# Nanobody variants against a STAS/SEC14 domain-containing protein

The target is a STAS/SEC14 domain-containing protein from Comamonadaceae.

Target sequence: MSFDVLIQRDAHFMRVKVAGHPSLDQLLSLFHLLAVESETWVHNTLLVDLRRVESQFTEAEQAEVGREVAASLAHLRRIASVVPTHRLTRISERAAKQNGMDVCVFDVEDDAIDWLAATA

Starting nanobody, numbered sequentially along the chain: EVQLVESGGGLVQPGGSLRLSCAASGFILSDNRIHWVRQAPGKGLEWIGRIEIDGTIYYAPSLKSLVTISRDNSKNTLYLQMNSLRAEDTATYYCVRFDFLNEGQALIHWGQGTTVTVSS

Computed backbone of the complex, before any changes:
Amino acid sequence: MSFDVLIQRDAHFMRVKVAGHPSLDQLLSLFHLLAVESETWVHNTLLVDLRRVESQFTEAEQAEVGREVAASLAHLRRIASVVPTHRLTRISERAAKQNGMDVCVFDVEDDAIDWLAATA
Amino acid sequence: EVQLVESGGGLVQPGGSLRLSCAASGFILSDNRIHWVRQAPGKGLEWIGRIEIDGTIYYAPSLKSLVTISRDNSKNTLYLQMNSLRAEDTATYYCVRFDFLNEGQALIHWGQGTTVTVSS
Repeated sequence: MSFDVLIQRDAHFMRVKVAGHPSLDQLLSLFHLLAVESETWVHNTLLVDLRRVESQFTEAEQAEVGREVAASLAHLRRIASVVPTHRLTRISERAAKQNGMDVCVFDVEDDAIDWLAATA
Repeated sequence: EVQLVESGGGLVQPGGSLRLSCAASGFILSDNRIHWVRQAPGKGLEWIGRIEIDGTIYYAPSLKSLVTISRDNSKNTLYLQMNSLRAEDTATYYCVRFDFLNEGQALIHWGQGTTVTVSS
């Protein structure tokens, strides 16, 4: 197993932490599994913490992640993602938004949490 | 030592049947939510179904008539019965454990997989 996943229920949102070296296929597969798992979640907003992901993805691969999030997780109201500052490209965010998903990517966790809490 | 080991894969003719096993050691299988998933060569992960802690079983709608999930608690083993196999069922099959550490927290563990090849 080249990566680890922790799912955690917070007070107002669900949190998913990913660490290690997932391949693109493994990350896409994770989102497919989360689509199924989120049917049982108590919250419909999600924080995805990718700060400990060590994989490097091309721009095309980042766009594919965004499209997969939109395709698989469209039933969630809102998804925030947290990445290190040097990976804040917004490519996956733009791809997800172009496919109708309310996604925003941050490099500071508190900003992401504030955004998730600030409903429409 | 915690392990989740799939077995029962192999070469099978189209139209055939196969039963896969997912044997757990180091933990009680029925205390966990377990998914069956598969990954065909060069494709993303496809969800097959899951069994809940209370024994309730859910299936992907497209596979519901072709597969049966069952659990034998005395052997600490989960099964996937597959019928009417086709070339498109060629994949590596995984059981995926959701280890609920406490209320609101789960770790995801994958098995190593067992490969099914459907070929004439």

All structures and binding effects here are computed rather than measured, so they may be mistaken.

## Binder positions 35, 50 and 106

The starting nanobody is the first template, meaning the best design so far, on which a variant is built and against which it is judged. The first substitution is H to R at position 35, in CDR1, where the histidine rests against target L33 and hydrogen bonds to target E37, both helix residues. This variant scores far below the template, and its placement on the target is uncertain. Although arginine can pair with glutamate, it is probably too long for the space the histidine occupies.

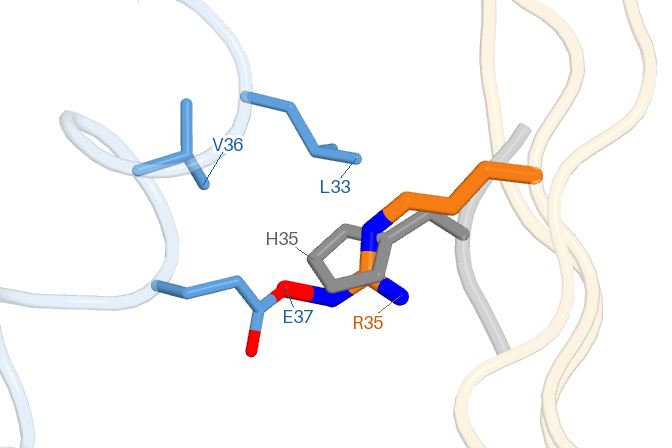
H to R at position 35, with the old side chain in gray, the new one in orange and target L33, V36 and E37 in blue. Each close-up shows one of several predicted models, with close polar atoms joined by dashes; the description keeps to bonds found in a majority of the models.

The same histidine, with its contacts to target L33 and E37, is replaced in the next variant: H to Q at position 35. The substitution is predicted to impair binding. No reliable complex emerges, so the new contacts are unknown. Glutamine can donate a hydrogen bond, but its flexible chain may be a poor stand-in for a flat ring that meets both target residues at once.

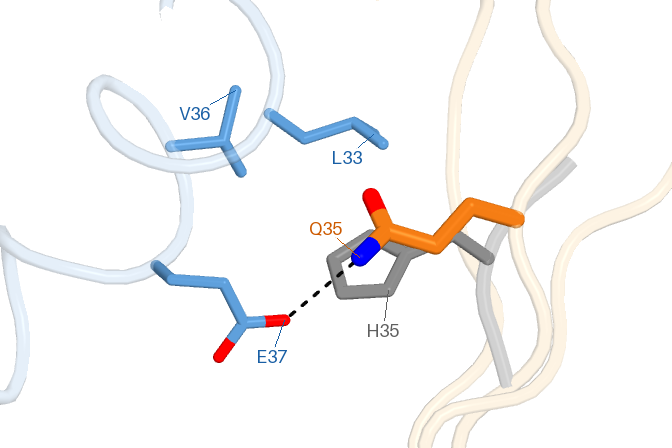
H to Q at position 35, shown with target L33, V36 and E37.

In CDR2, R to N at position 50 shortens a side chain that only grazes target V36 and T40. The variant scores far below the template and has no dependable bound arrangement. Such light contacts do not explain so large a loss. The arginine may offer a favorable charge near the acidic part of the target helix, or support neighboring binder residues.

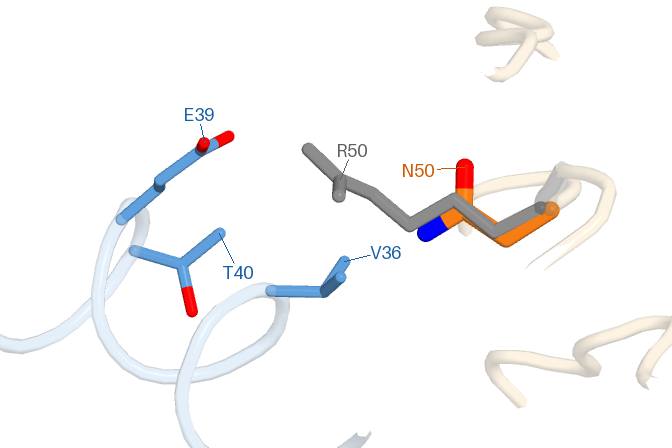
R to N at position 50, with the variant laid onto the earlier design's pose beside target V36, E39 and T40.

A to L at position 106 enlarges a CDR3 residue whose backbone hydrogen bonds to the backbone of I7, on a target strand. This scores below the template. The binding geometry is unresolved, but a backbone bond does not need a large side chain, and leucine may crowd the two chains where they approach closely.

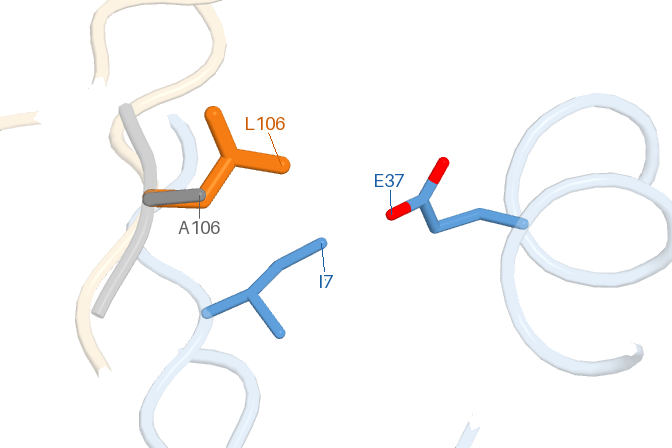
A to L at position 106, near target I7 and E37.

With R to A at position 50, the side chain that brushes target V36 and T40 shrinks to a methyl group. The substitution is predicted to impair binding severely, and the nanobody cannot be placed with confidence. As with asparagine, both reach and positive charge are gone, and either could matter.

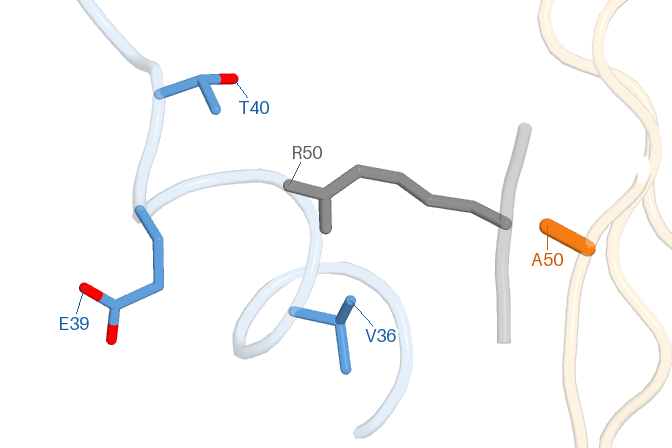
R to A at position 50, alongside target V36, E39 and T40.

A to D at position 106 puts a negative charge on the residue that pairs through its backbone with target I7. The result scores far below the template. There is no trustworthy structure to inspect, but a carboxylate beside the nonpolar I7 would likely be costly to strip of water, on top of any crowding.

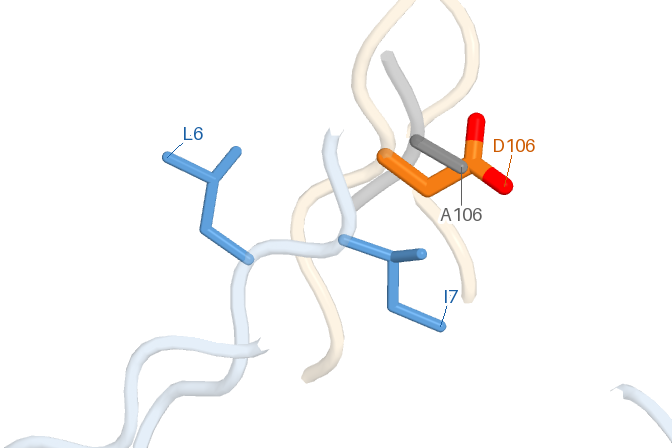
A to D at position 106, with target L6 and I7.

An aromatic ring takes the place of the arginine at the edge of target V36 and T40 in R to Y at position 50. This variant scores below the template, again without a settled position on the target. The loss is milder than with asparagine or alanine, which suggests that bulk replaces part of what arginine provides. R50 stays.

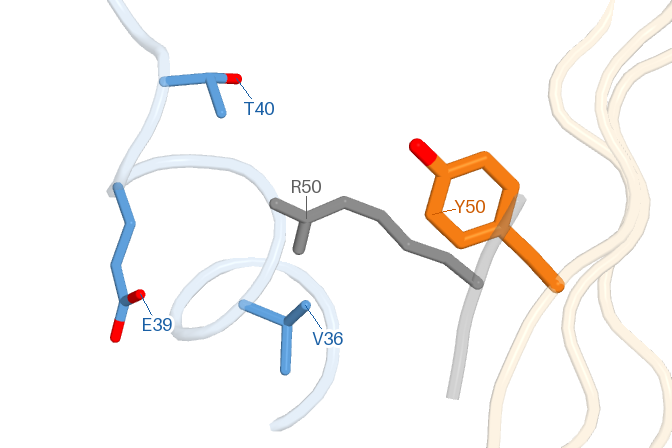
R to Y at position 50, next to target V36, E39 and T40.

## CDR3 along the target strand

H to V at position 109 alters a CDR3 residue that has no consistent contact with the target. It is predicted to impair binding. The modelled complex is unreliable, and direct contacts offer no explanation. An effect on the shape of the loop is one possibility.

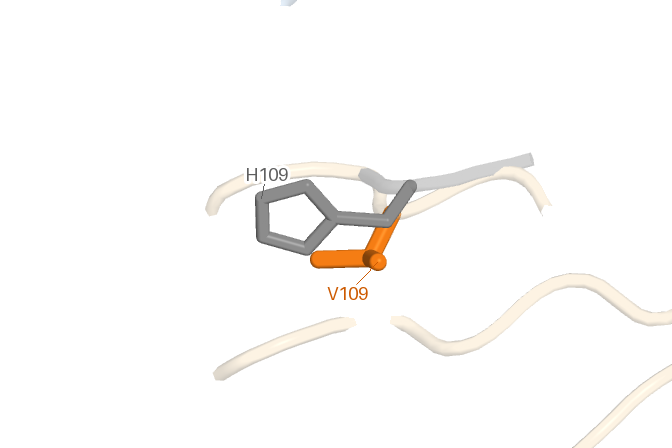
H to V at position 109, with no target residue close enough to be drawn.

Q to S at position 105 trims a side chain that lies against target L6 and Q8. The variant scores about level with the template, which is retained. Serine makes only glancing contact with target I7, Q8 and R9, so the glutamine's packing appears to contribute little in this template.

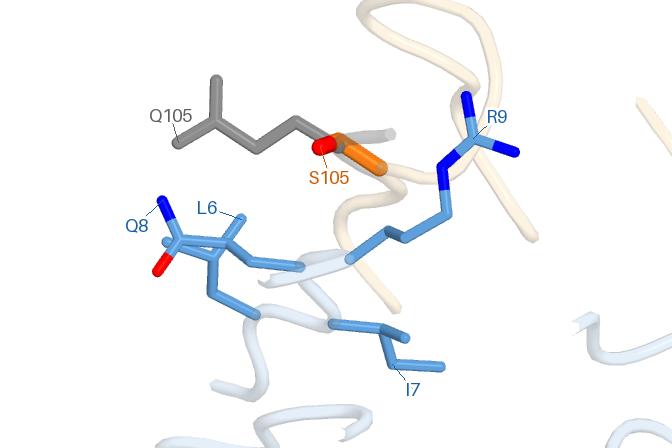
Q to S at position 105, beside target L6, I7, Q8 and R9.

Next comes I to V at position 108. The isoleucine forms a backbone-to-backbone hydrogen bond with target V5 and sets its side chain against target V5 and I7. This variant scores far above the template and replaces it. Valine keeps all of those contacts, while binder Q105 gains a hydrogen bond to target Q8 and stops leaning on target L6. Removing one carbon may let the loop settle more comfortably along the strand, though the contacts alone hardly account for the size of the gain.

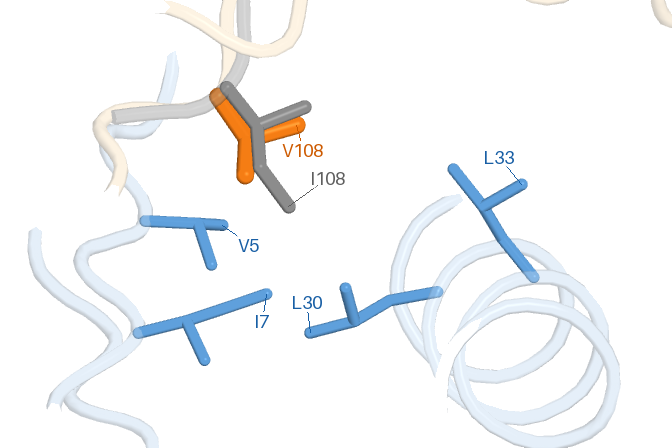
I to V at position 108, among target V5, I7, L30 and L33.

V to M at position 108 gives a longer, unbranched side chain to the residue that bonds with target V5 and touches V5 and I7. The substitution is predicted to impair binding sharply. Methionine retains the backbone bond and the V5 contact, but meets target L30 and L33 in place of I7. Binder Q105 loses its hydrogen bond to target Q8, and binder W110 loses contact with target L33. The extra length seems to disturb the surrounding interface, so a compact hydrophobic residue likely fits this site better.

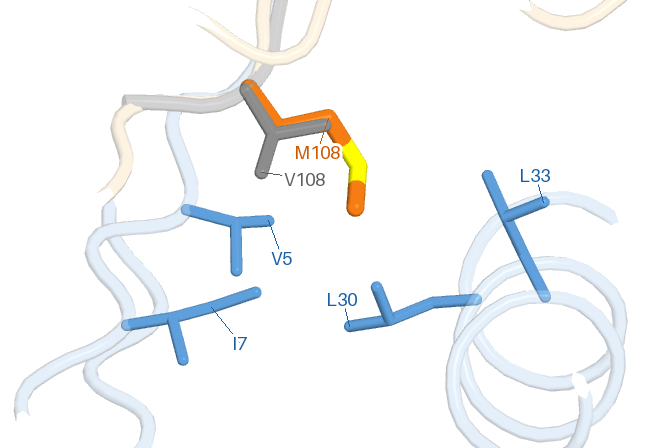
V to M at position 108, with target V5, I7, L30 and L33.

G to N at position 104 adds a side chain where glycine shares a backbone hydrogen bond with target R9. Scoring above the template, this variant is carried forward, now with both N104 and V108. Asparagine preserves the backbone bond, makes a further hydrogen bond to R9 and lies against it. Its amide is a good partner for arginine, and these added interactions plausibly explain the gain.

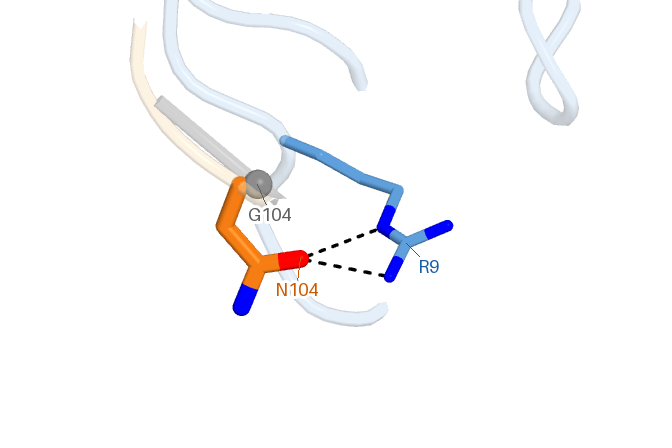
G to N at position 104, beside target R9.

N to P at position 104 exchanges that asparagine, with its bonds and packing to target R9, for a ring that closes onto the backbone. The variant scores far below the template, and no clear binding mode is found. Proline lacks both a backbone NH and a polar side chain, and it restricts the loop's shape. Any of these could disrupt the pairing with R9.

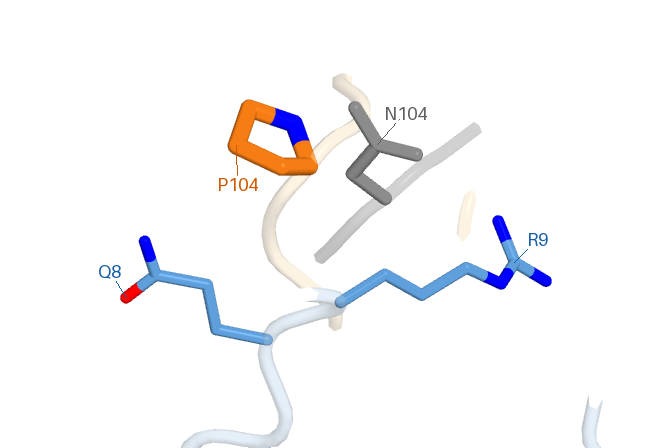
N to P at position 104, shown with target Q8 and R9.

## Around target L33 and E37

Near the start of CDR3, F to I at position 98 replaces an aromatic ring that contacts target I7, L33 and E37. The substitution is predicted to improve binding and joins N104 and V108 in the template. Of those target residues, isoleucine touches only E37. Binder V96 also loses its contact with target L33, and binder N104 no longer packs against target R9, although its hydrogen bonds persist. Lost contacts do not explain a gain; perhaps the ring is too bulky for the space between the target's strand and helix.

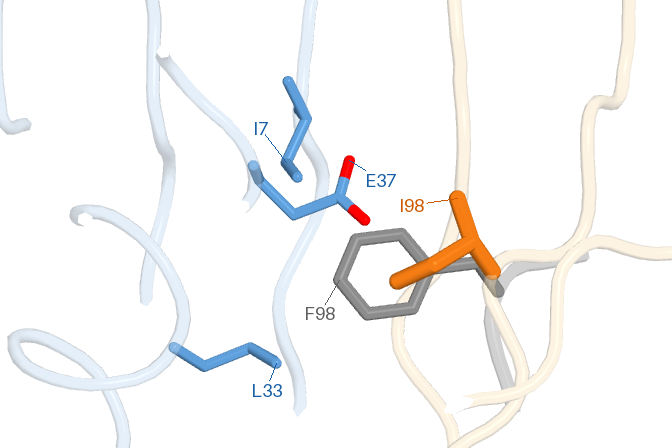
F to I at position 98, near target I7, L33 and E37.

On this template, H to V at position 35 removes a histidine that still touches target L33 and hydrogen bonds to target E37. The variant scores far below the template. Valine maintains the L33 contact but cannot bond to E37, and a new contact between binder Y94 and target M1 does not compensate. Together with the arginine and glutamine variants, this suggests that the site needs a hydrogen bond donor of histidine's size and shape.

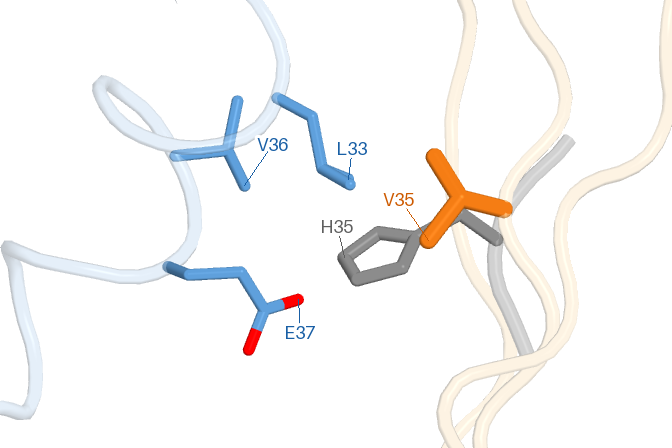
H to V at position 35, alongside target L33, V36 and E37.

I to P at position 98 changes the residue that now rests against target E37. It is predicted to impair binding greatly, and the bound structure is left in doubt. Proline may distort the backbone leading into CDR3, so any benefit of a smaller side chain here probably depends on preserving the backbone's shape.

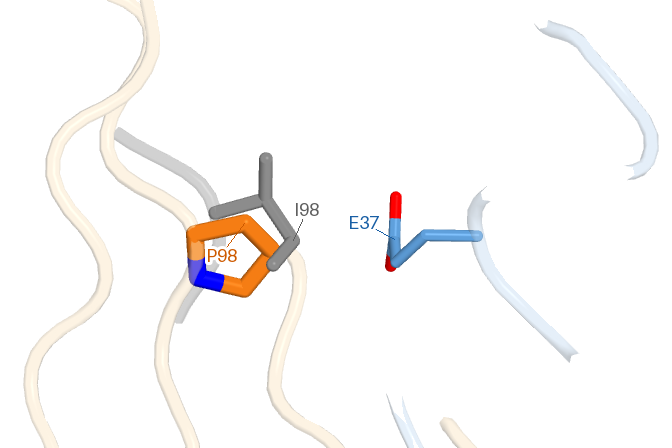
I to P at position 98, next to target E37.

## CDR3 beside target L6, I7 and R9

A to V at position 106 adds two methyl groups to the residue whose backbone is bonded to target I7. This variant scores below the template. The hydrogen bond survives and valine gains a packing contact with I7, so the contacts do not reveal the cost. With leucine and aspartate also scoring below alanine, limited room is a reasonable inference.

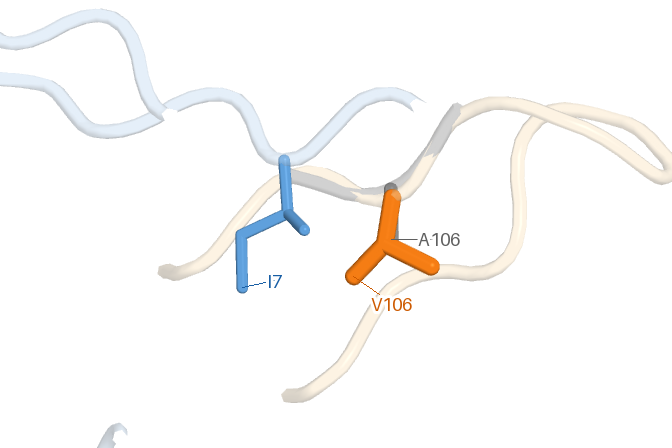
A to V at position 106, with target I7.

E to D at position 103 shortens an acidic side chain. The glutamate forms a salt bridge with target R9 in the starting design, but only skims it in the current template. Predicted binding is essentially unchanged, and the template keeps E103. Aspartate has no persistent target contact, which suggests that this position adds little to the interface at this stage.

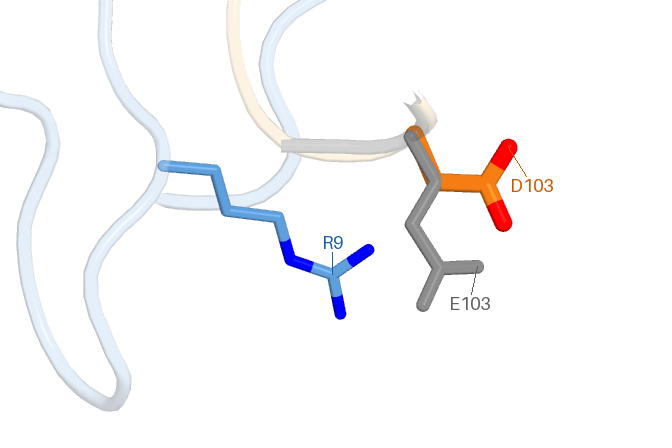
E to D at position 103, shown with target R9.

L to P at position 107 replaces a leucine that sits against target L6. The variant scores far below the template. Proline still touches L6, but binder L45, in the framework, loses its packing against target H32. Position 107 lies between two residues that pair through their backbones with the target strand, so proline may strain this stretch and shift how the nanobody sits.

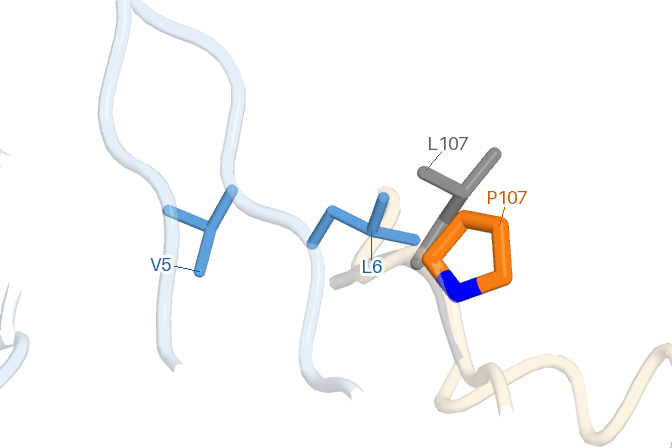
L to P at position 107, beside target V5 and L6.

## The whole interface

The best design of the series carries F to I at position 98, G to N at position 104 and I to V at position 108. It scores far above the starting nanobody, and its interface is predicted with confidence.

Its sequence: EVQLVESGGGLVQPGGSLRLSCAASGFILSDNRIHWVRQAPGKGLEWIGRIEIDGTIYYAPSLKSLVTISRDNSKNTLYLQMNSLRAEDTATYYCVRIDFLNENQALVHWGQGTTVTVSS

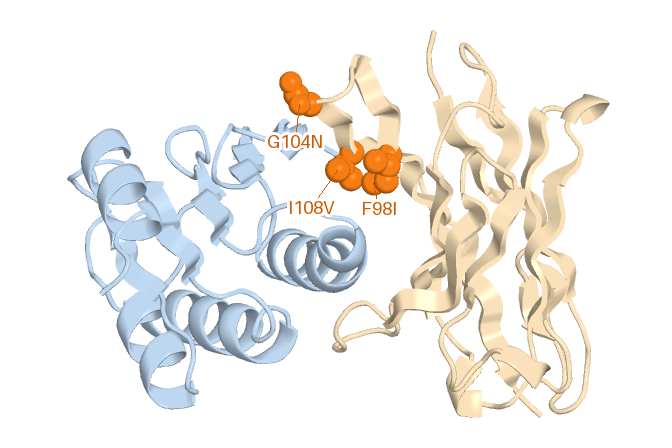
The whole final complex, with the target in pale blue, the binder in pale orange and the side chains that differ from the start as orange spheres.

The predictions favor a CDR3 that runs along the target strand, with binder positions 104, 106 and 108 hydrogen bonding backbone to backbone with target R9, I7 and V5, respectively. Among the residues tried, they prefer asparagine at 104 for its added bond to R9, a small alanine at 106, and a compact valine at 108 against V5 and I7. Between these, binder L107 covers target L6 and binder Q105 bonds to target Q8. Serine at 105 and aspartate at 103 make little difference in the templates where they are tried.

On the helical side, the favored design surrounds target E37 with a salt bridge from binder R33, a hydrogen bond from binder H35 and contact from a medium-sized aliphatic residue, binder I98. It also retains binder R50 and H109, whose value is not evident from their contacts. The framework, which is not varied, completes the interface: binder L45 meets target S29 and H32, W47 meets target V36, and W110 meets target M1 and S29.

The predictions argue against proline at binder positions 98, 104 and 107, a larger or acidic residue at 106, a long side chain at 108, and replacing H35 or R50. Overall, they favor side chains sized to leave the backbone pairing and the bonds to target E37 undisturbed over side chains that simply touch more of the target.